# Fitting a nanobody to a DUF86 domain-containing protein

How does a binder grip a surface crowded with charge? This site on a bacterial DUF86 domain-containing protein is mostly helical and rich in acidic side chains, with arginines, isoleucines and a tyrosine among them. Covering it displaces water from polar groups, a cost that packing and new polar partnerships must repay.

Target sequence: MTSRIREKIIADRTSWIRQMISGIKALPQDTMDVFTSDPRTVAAAESYLRRGLEALMDIGRHVLAKGFSKVVSEYKDIPVKLRESGVLKEADATIMRELAGYRNRMVHFYDEISTEELYDISTKQLGDIDQVLNAILQWVQTHPEFIEKD

Starting nanobody: QVQLVESGGGLVQAGGSLRLSCAASRRISDFFRMAWFRQAPGKEREFVAKIRIATDSTTYGDSVKGRFTISRDKGKNTVYLQMDSLKPEDTAVYYCAAGSRPSFLNKEEYFDYWGQGTQVTVSS

Here is the predicted structure of the unmutated complex.
Amino acid sequence: MTSRIREKIIADRTSWIRQMISGIKALPQDTMDVFTSDPRTVAAAESYLRRGLEALMDIGRHVLAKGFSKVVSEYKDIPVKLRESGVLKEADATIMRELAGYRNRMVHFYDEISTEELYDISTKQLGDIDQVLNAILQWVQTHPEFIEKD
Amino acid sequence: QVQLVESGGGLVQAGGSLRLSCAASRRISDFFRMAWFRQAPGKEREFVAKIRIATDSTTYGDSVKGRFTISRDKGKNTVYLQMDSLKPEDTAVYYCAAGSRPSFLNKEEYFDYWGQGTQVTVSS
């Protein structure tokens, strides 16, 4: 049987991403002083953001592997391959490249994300995650031929 | 190699308008954002305006909101700054900048490429 995209994997990762975003929004963040006053808040925001971004990249990797037989090891390459495969338009792929770059900055010592930038992402920029996620979900919904039959 | 070249600066009377251009030596779509900064004599370089390439969303410094507009021409690898209702305090060297690393902050250290600047002088 052909190996195809599994809806349950996409649904589980989608639920995880939304849980991570909800966790960020529930943190004390009325002002930057409030956000930075407790290092546990900053650590939680970093953890939720990173885990949400990793899950988004994992959805992309799953689509490429099962829908297009493309194996991708680096997060930065996933949006490029999704654009080339017709899953994402140029604009959404560029947003996803930015998000992959943020995830890589979070784990790379020389290019750390400051608490100021983390606060800005946590309070103003989470919509980018939803934008890319919804673009992938819409593509999946409109291409049932790629979906594994249970 | 990335080159950014500003043009359109000059002398204008208060209340007047100028349009700055920034030509990039490669596709603007290779960057995540383009911005304008300015530096008046004796002052630190100040953020003026930013355009996010993926979305064309724009951000402005408080001192220029409502008077300045950043835009781009997809076909010409060019970013513009339309400056209206100019004031003497807008007098500065204006710099075009581009960011190839993801960042949402408007500080100069988050921009990788810079033009040489163009002088804007606003007289009473």

All structures and binding changes here are computed, and none is confirmed by measurement. Numbering is sequential along each chain and follows no antibody scheme. Each mutant is a variant of the nanobody, built on and compared with the baseline, the best design so far.

## Pro102His and Tyr110Thr

Would you keep this pair of CDR3 substitutions? Drop it; predicted binding suffers. His102 retains proline's backbone hydrogen bond to target Arg105 but loses its packing on target Gly101, Tyr102 and Arg105. Thr110 gives up a faint contact, and nearby backbone bonds to target Tyr102 vanish. Neither substitution can be blamed alone.

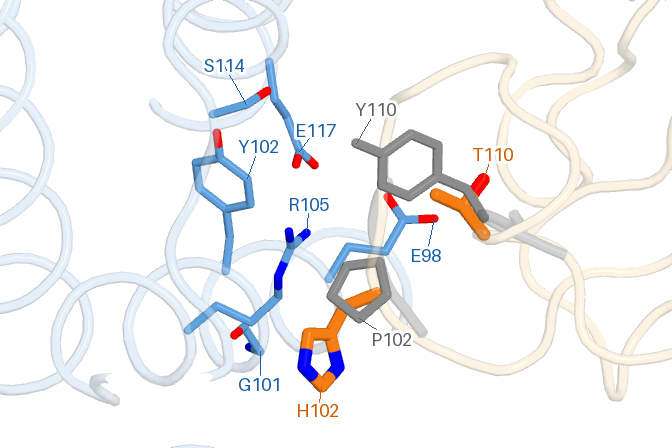
Pro102His and Tyr110Thr near target Tyr102, Arg105 and Glu117, with old side chains gray, new ones orange and target residues blue. Here and below, any dashes link polar atoms that lie close in one sampled model; the text goes by what most predictions agree on, which may be fewer bonds.

## Leu105Gly

Does this CDR3 mutant bind more tightly than the baseline? No; modelled binding is weaker. Leucine rests against target Glu116 and Glu117, whereas glycine only grazes the surface. Even acidic side chains have hydrocarbon stems, and covering them probably helps.

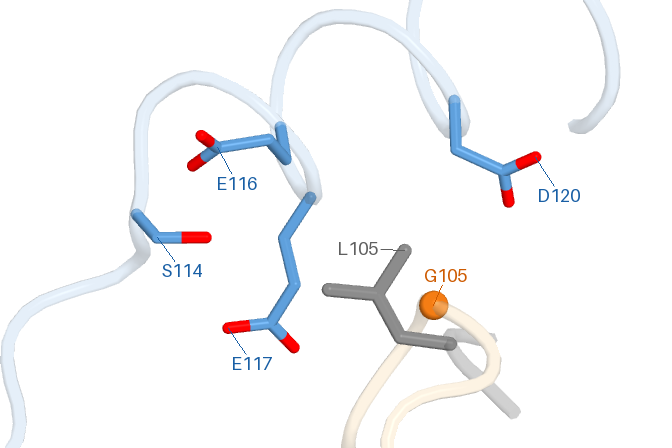
Leu105Gly beside target Glu116, Glu117 and Asp120.

## Phe104His

Is binding better with histidine at this CDR3 position? Yes, it is predicted to be better, and this mutant becomes the baseline. Histidine gives up packing on target Ile121 and a backbone bond to target Glu117, but stays against target Tyr102 and Gln125 and adds a hydrogen bond to that tyrosine. Binder Tyr110 also settles onto target Glu117. A smaller ring may suit this partly polar spot.

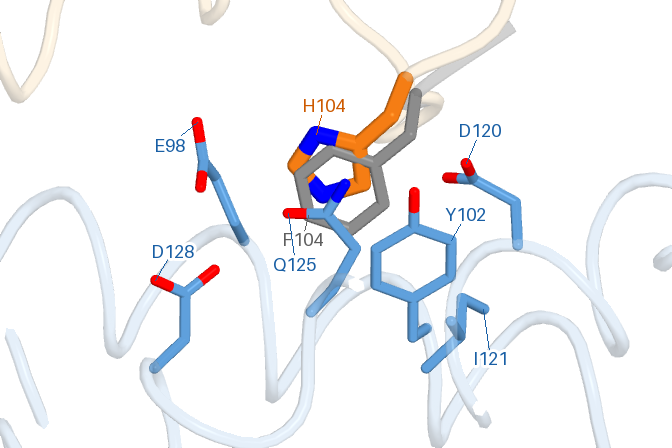
Phe104His among target Tyr102, Ile121 and Gln125.

## Leu105Tyr and Tyr110Asn

What do these substitutions do to binding? They bring a large predicted reduction. Tyr105 adds a hydrogen bond to the backbone of target Glu117, but Asn110 loses its hold on that residue. Binder Ser103 also loses its bond to target Glu117, and binder Lys107 its salt bridge to target Glu116. The pair seems to unsettle the acidic patch.

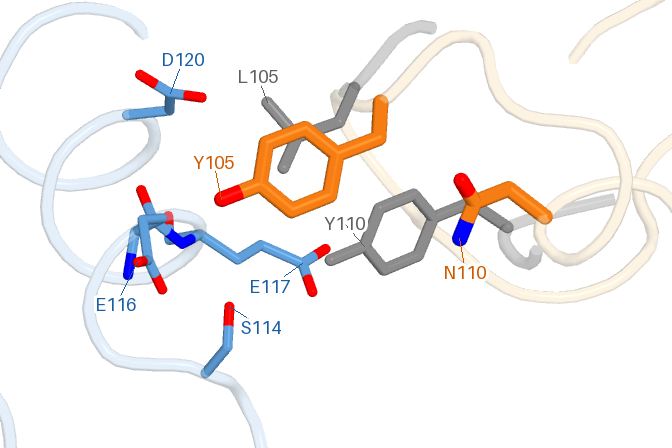
Leu105Tyr and Tyr110Asn near target Glu116 and Glu117.

## Thr55Ser

Would you keep serine here in CDR2? Drop it; computed binding suffers. Threonine just brushes target Ile95, while serine, a methyl group smaller, makes no lasting contact. Binder Tyr110 also leaves target Glu117. Even light contact with the isoleucine may matter.

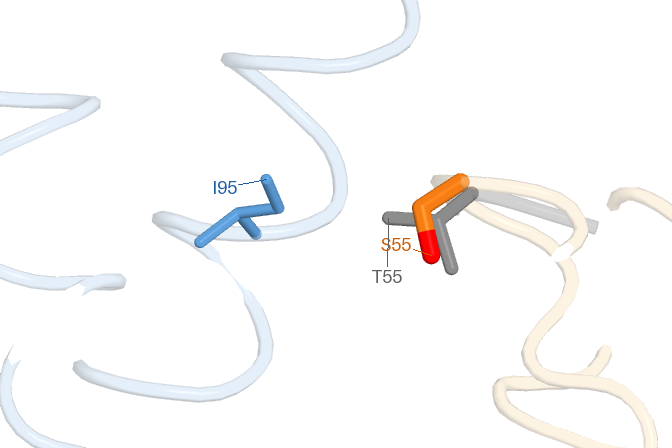
Thr55Ser next to target Ile95.

## Ser100Asp and His104Pro

Does this mutant bind more tightly than the baseline? Yes, in the prediction, so both substitutions carry forward. Position 100 has no stable target contact before or after. Pro104 forfeits histidine's hydrogen bonds but packs against target Tyr102, Glu117, Asp120 and Ile121. Its compact ring may fit well and stiffen CDR3, though the credit belongs to the pair.

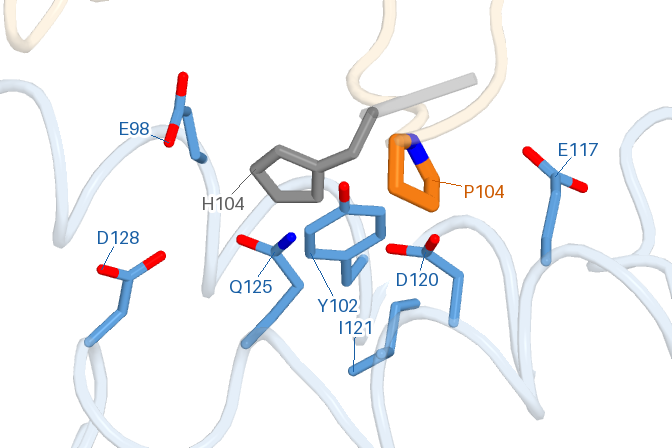
His104Pro among target Tyr102, Glu117, Asp120 and Ile121.

## Pro102Leu

Does leucine improve binding here? No, predicted binding is far worse. Like proline, it lies against target Glu98, Gly101 and Tyr102 and keeps the backbone bond to target Arg105. The contacts leave the loss unexplained; proline's restraint on the backbone may be what is missing.

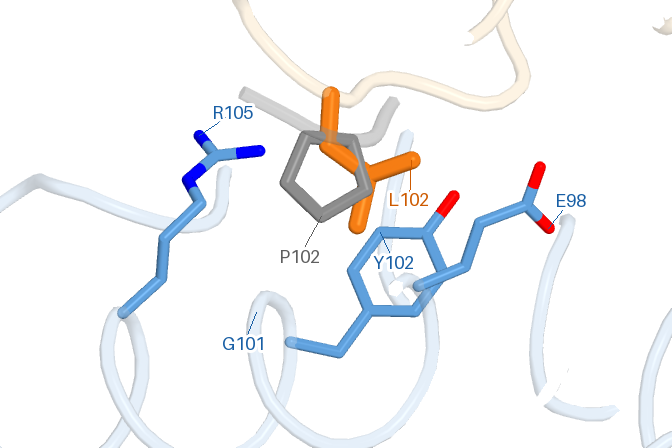
Pro102Leu against target Glu98, Gly101, Tyr102 and Arg105.

## Leu105Phe

What is the outcome with phenylalanine? A large reduction in modelled binding. It meets the same target residues as leucine, Glu116, Glu117 and Asp120, but binder Pro104 comes away from target Ile121. Since glycine and the tyrosine-containing pair also fare poorly, this spot seems to prefer a medium-sized aliphatic group.

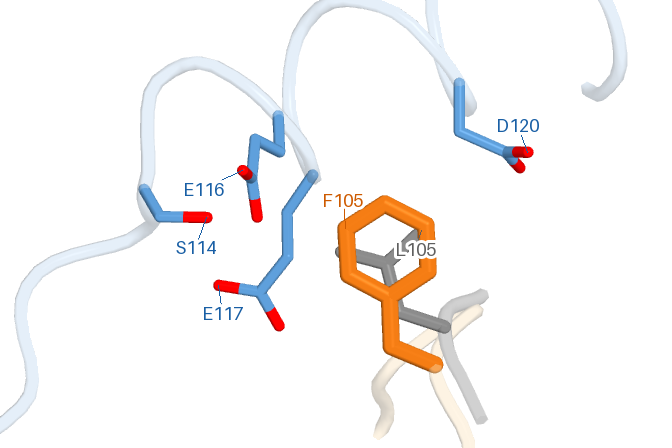
Leu105Phe beside target Glu116, Glu117 and Asp120.

## Pro102Asp

Would you keep this mutant? Drop it; predicted binding suffers badly. Aspartate gains a salt bridge to target Lys76 but loses packing on target Glu98. The new bridge apparently cannot make up for removing the ring and placing a negative charge near that glutamate.

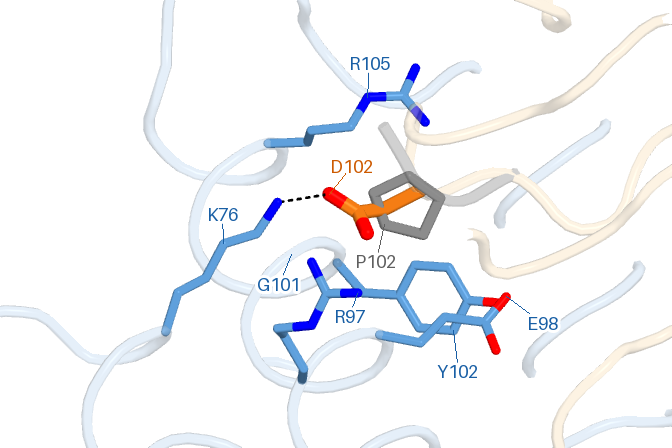
Pro102Asp near target Lys76, Glu98 and Tyr102.

## Phe32Gln and Arg101Met

Is binding tighter with this pair? No; it is computed to be much weaker. In CDR1, Gln32 keeps phenylalanine's contact with target Glu98 but loses target Arg97. In CDR3, Met101 replaces a salt bridge to target Asp111 with packing on target Asp111 and Arg105. This mutant alone cannot separate the effects.

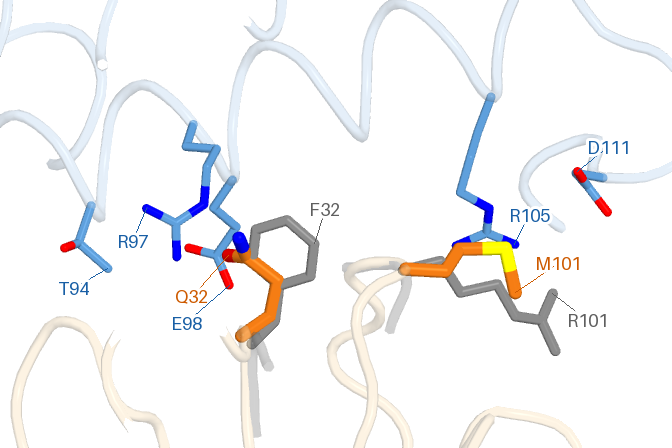
Phe32Gln and Arg101Met near target Arg97, Glu98, Arg105 and Asp111.

## Arg52Asn

Does the nanobody bind better with asparagine in CDR2? No, far worse by prediction. Arginine forms salt bridges with target Glu98 and Asp128, whereas the shorter, neutral asparagine only hydrogen-bonds to the glutamate. Both reach and positive charge appear to matter.

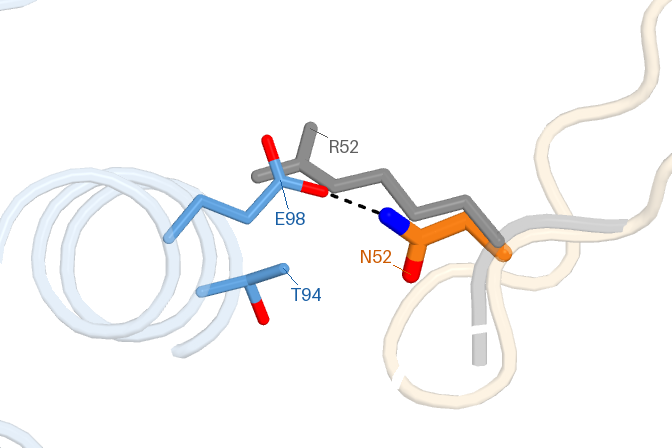
Arg52Asn near target Thr94 and Glu98, with the old binder laid onto the new pose.

## Arg101Ala

How does alanine affect binding? There is no meaningful predicted shift, and the baseline stands. Arginine pairs with target Asp111 but also sits near the positive target Arg105. Alanine removes attraction and repulsion together, which may cancel, and packs on that arginine.

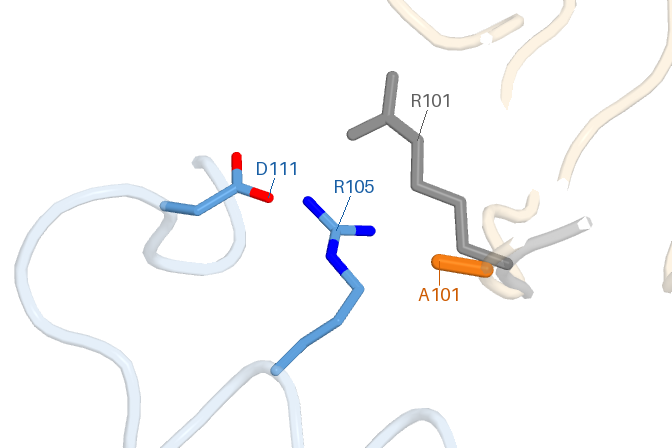
Arg101Ala beside target Arg105 and Asp111.

## Arg101Ile

Would you keep isoleucine instead? Either way; computed binding holds level, so the baseline retains arginine. Isoleucine likewise trades the charge interactions for packing on target Arg105. This tolerance suggests, without proving it, that Phe32Gln causes the loss seen alongside Arg101Met.

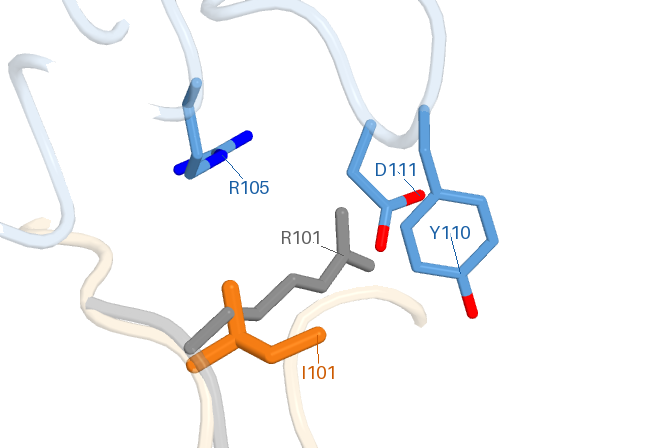
Arg101Ile near target Arg105, Tyr110 and Asp111.

## Ser103Ile

Does this CDR3 mutant bind more tightly? No; modelled binding is much weaker. Serine donates a hydrogen bond to target Glu117, which isoleucine's side chain cannot do. Binder Arg101 also loses its salt bridge, and binder Pro104 its contact with target Ile121, suggesting that the bulk displaces the loop.

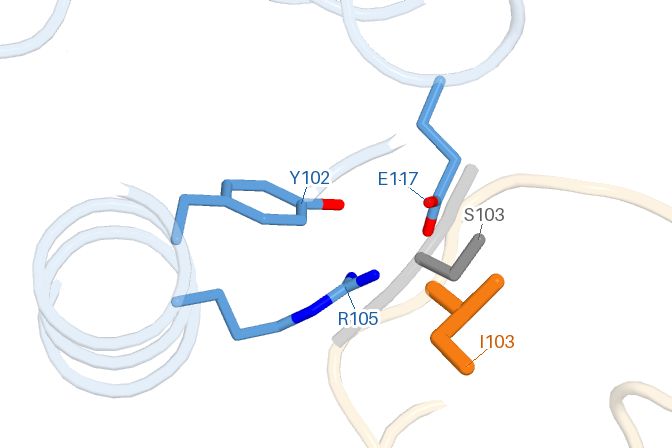
Ser103Ile among target Tyr102, Arg105 and Glu117.

## Pro102Gly

Is binding better with glycine? No, it is predicted to be worse. The backbone bond to target Arg105 survives, but packing on target Glu98, Gly101 and Tyr102 disappears. Smaller, larger and charged replacements all fall short, which points to proline's particular shape and rigidity.

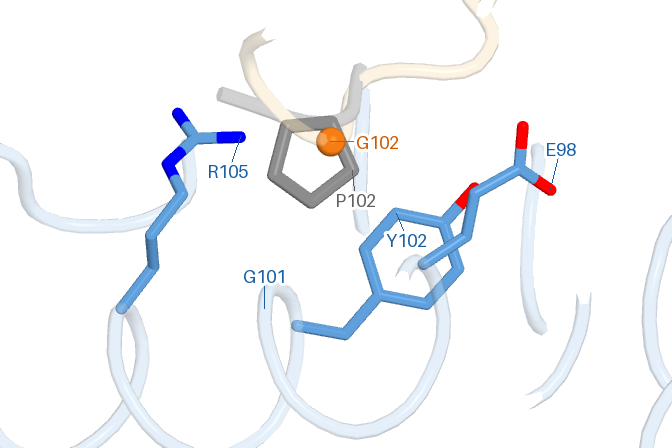
Pro102Gly near target Glu98, Gly101, Tyr102 and Arg105.

## Arg33Met

What does this CDR1 substitution do? It improves predicted binding and gives a new baseline. Neither side chain holds a contact with the target, so the effect is probably indirect. Binder Phe31 gains a backbone hydrogen bond to target Arg97, while binder Ala54 swaps packing on target Thr94 for a backbone bond and packs on target Glu98. Methionine may let these loops seat differently.

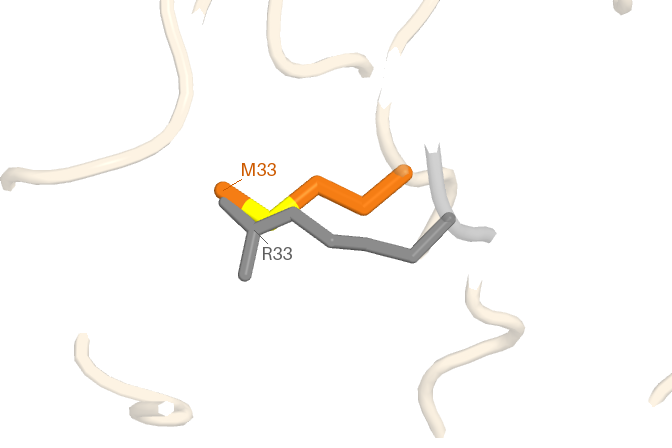
Arg33Met, with no target residue close enough to be drawn.

## Phe31Asp

Would you keep aspartate here in CDR1? Drop it; predicted binding suffers greatly. Phe31 bonds to target Arg97 through its backbone, but the mutant cannot be placed reliably on the target, so its contacts offer no explanation. The aromatic ring may support the loop's shape.

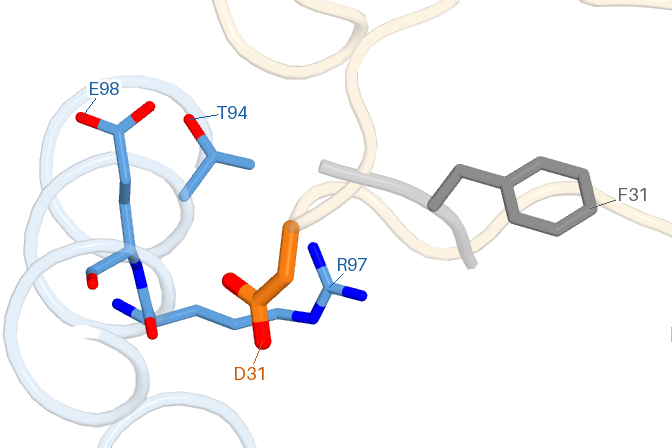
Phe31Asp near target Thr94, Arg97 and Glu98, with the mutant laid onto the earlier design's pose.

## What this target wants

The best design carries Arg33Met, Ser100Asp and Phe104Pro, the last reached through histidine. It is predicted to bind far better than the start, with a confidently modelled interface.

Final nanobody: QVQLVESGGGLVQAGGSLRLSCAASRRISDFFMMAWFRQAPGKEREFVAKIRIATDSTTYGDSVKGRFTISRDKGKNTVYLQMDSLKPEDTAVYYCAAGDRPSPLNKEEYFDYWGQGTQVTVSS

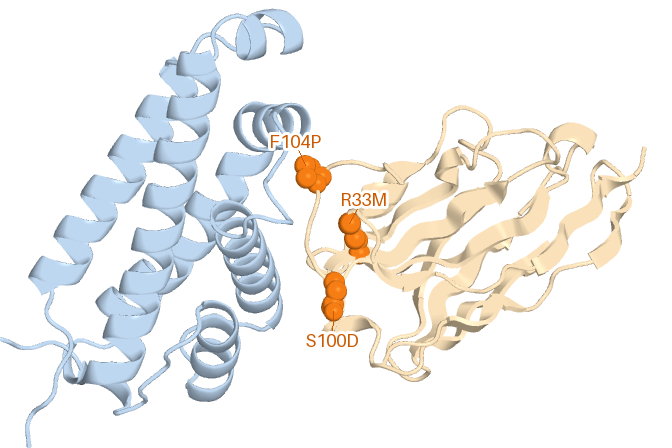
The final complex, with the target pale blue, the binder pale orange and side chains that differ from the start as orange spheres.

The predictions favor a compact CDR3 core: rigid Pro102 against target Gly101 and Tyr102, small polar Ser103 bonded to target Glu117, Pro104 (tested only alongside Asp100) against target Tyr102, and aliphatic Leu105 over target Glu116 and Glu117. In CDR2, they favor the long, positive Arg52 reaching target Glu98 and Asp128, and threonine over serine beside target Ile95. In CDR1, they favor Phe31, probably Phe32 on target Arg97, and methionine over arginine at 33. Binder position 101 accepts arginine, alanine or isoleucine.

On these predictions, avoid replacing binder Pro102, shortening and neutralizing Arg52, putting bulk at 103, using glycine or an aromatic ring at 105, or placing aspartate at 31. Even on this charged surface, a new salt bridge is unlikely to repay a loss of fit.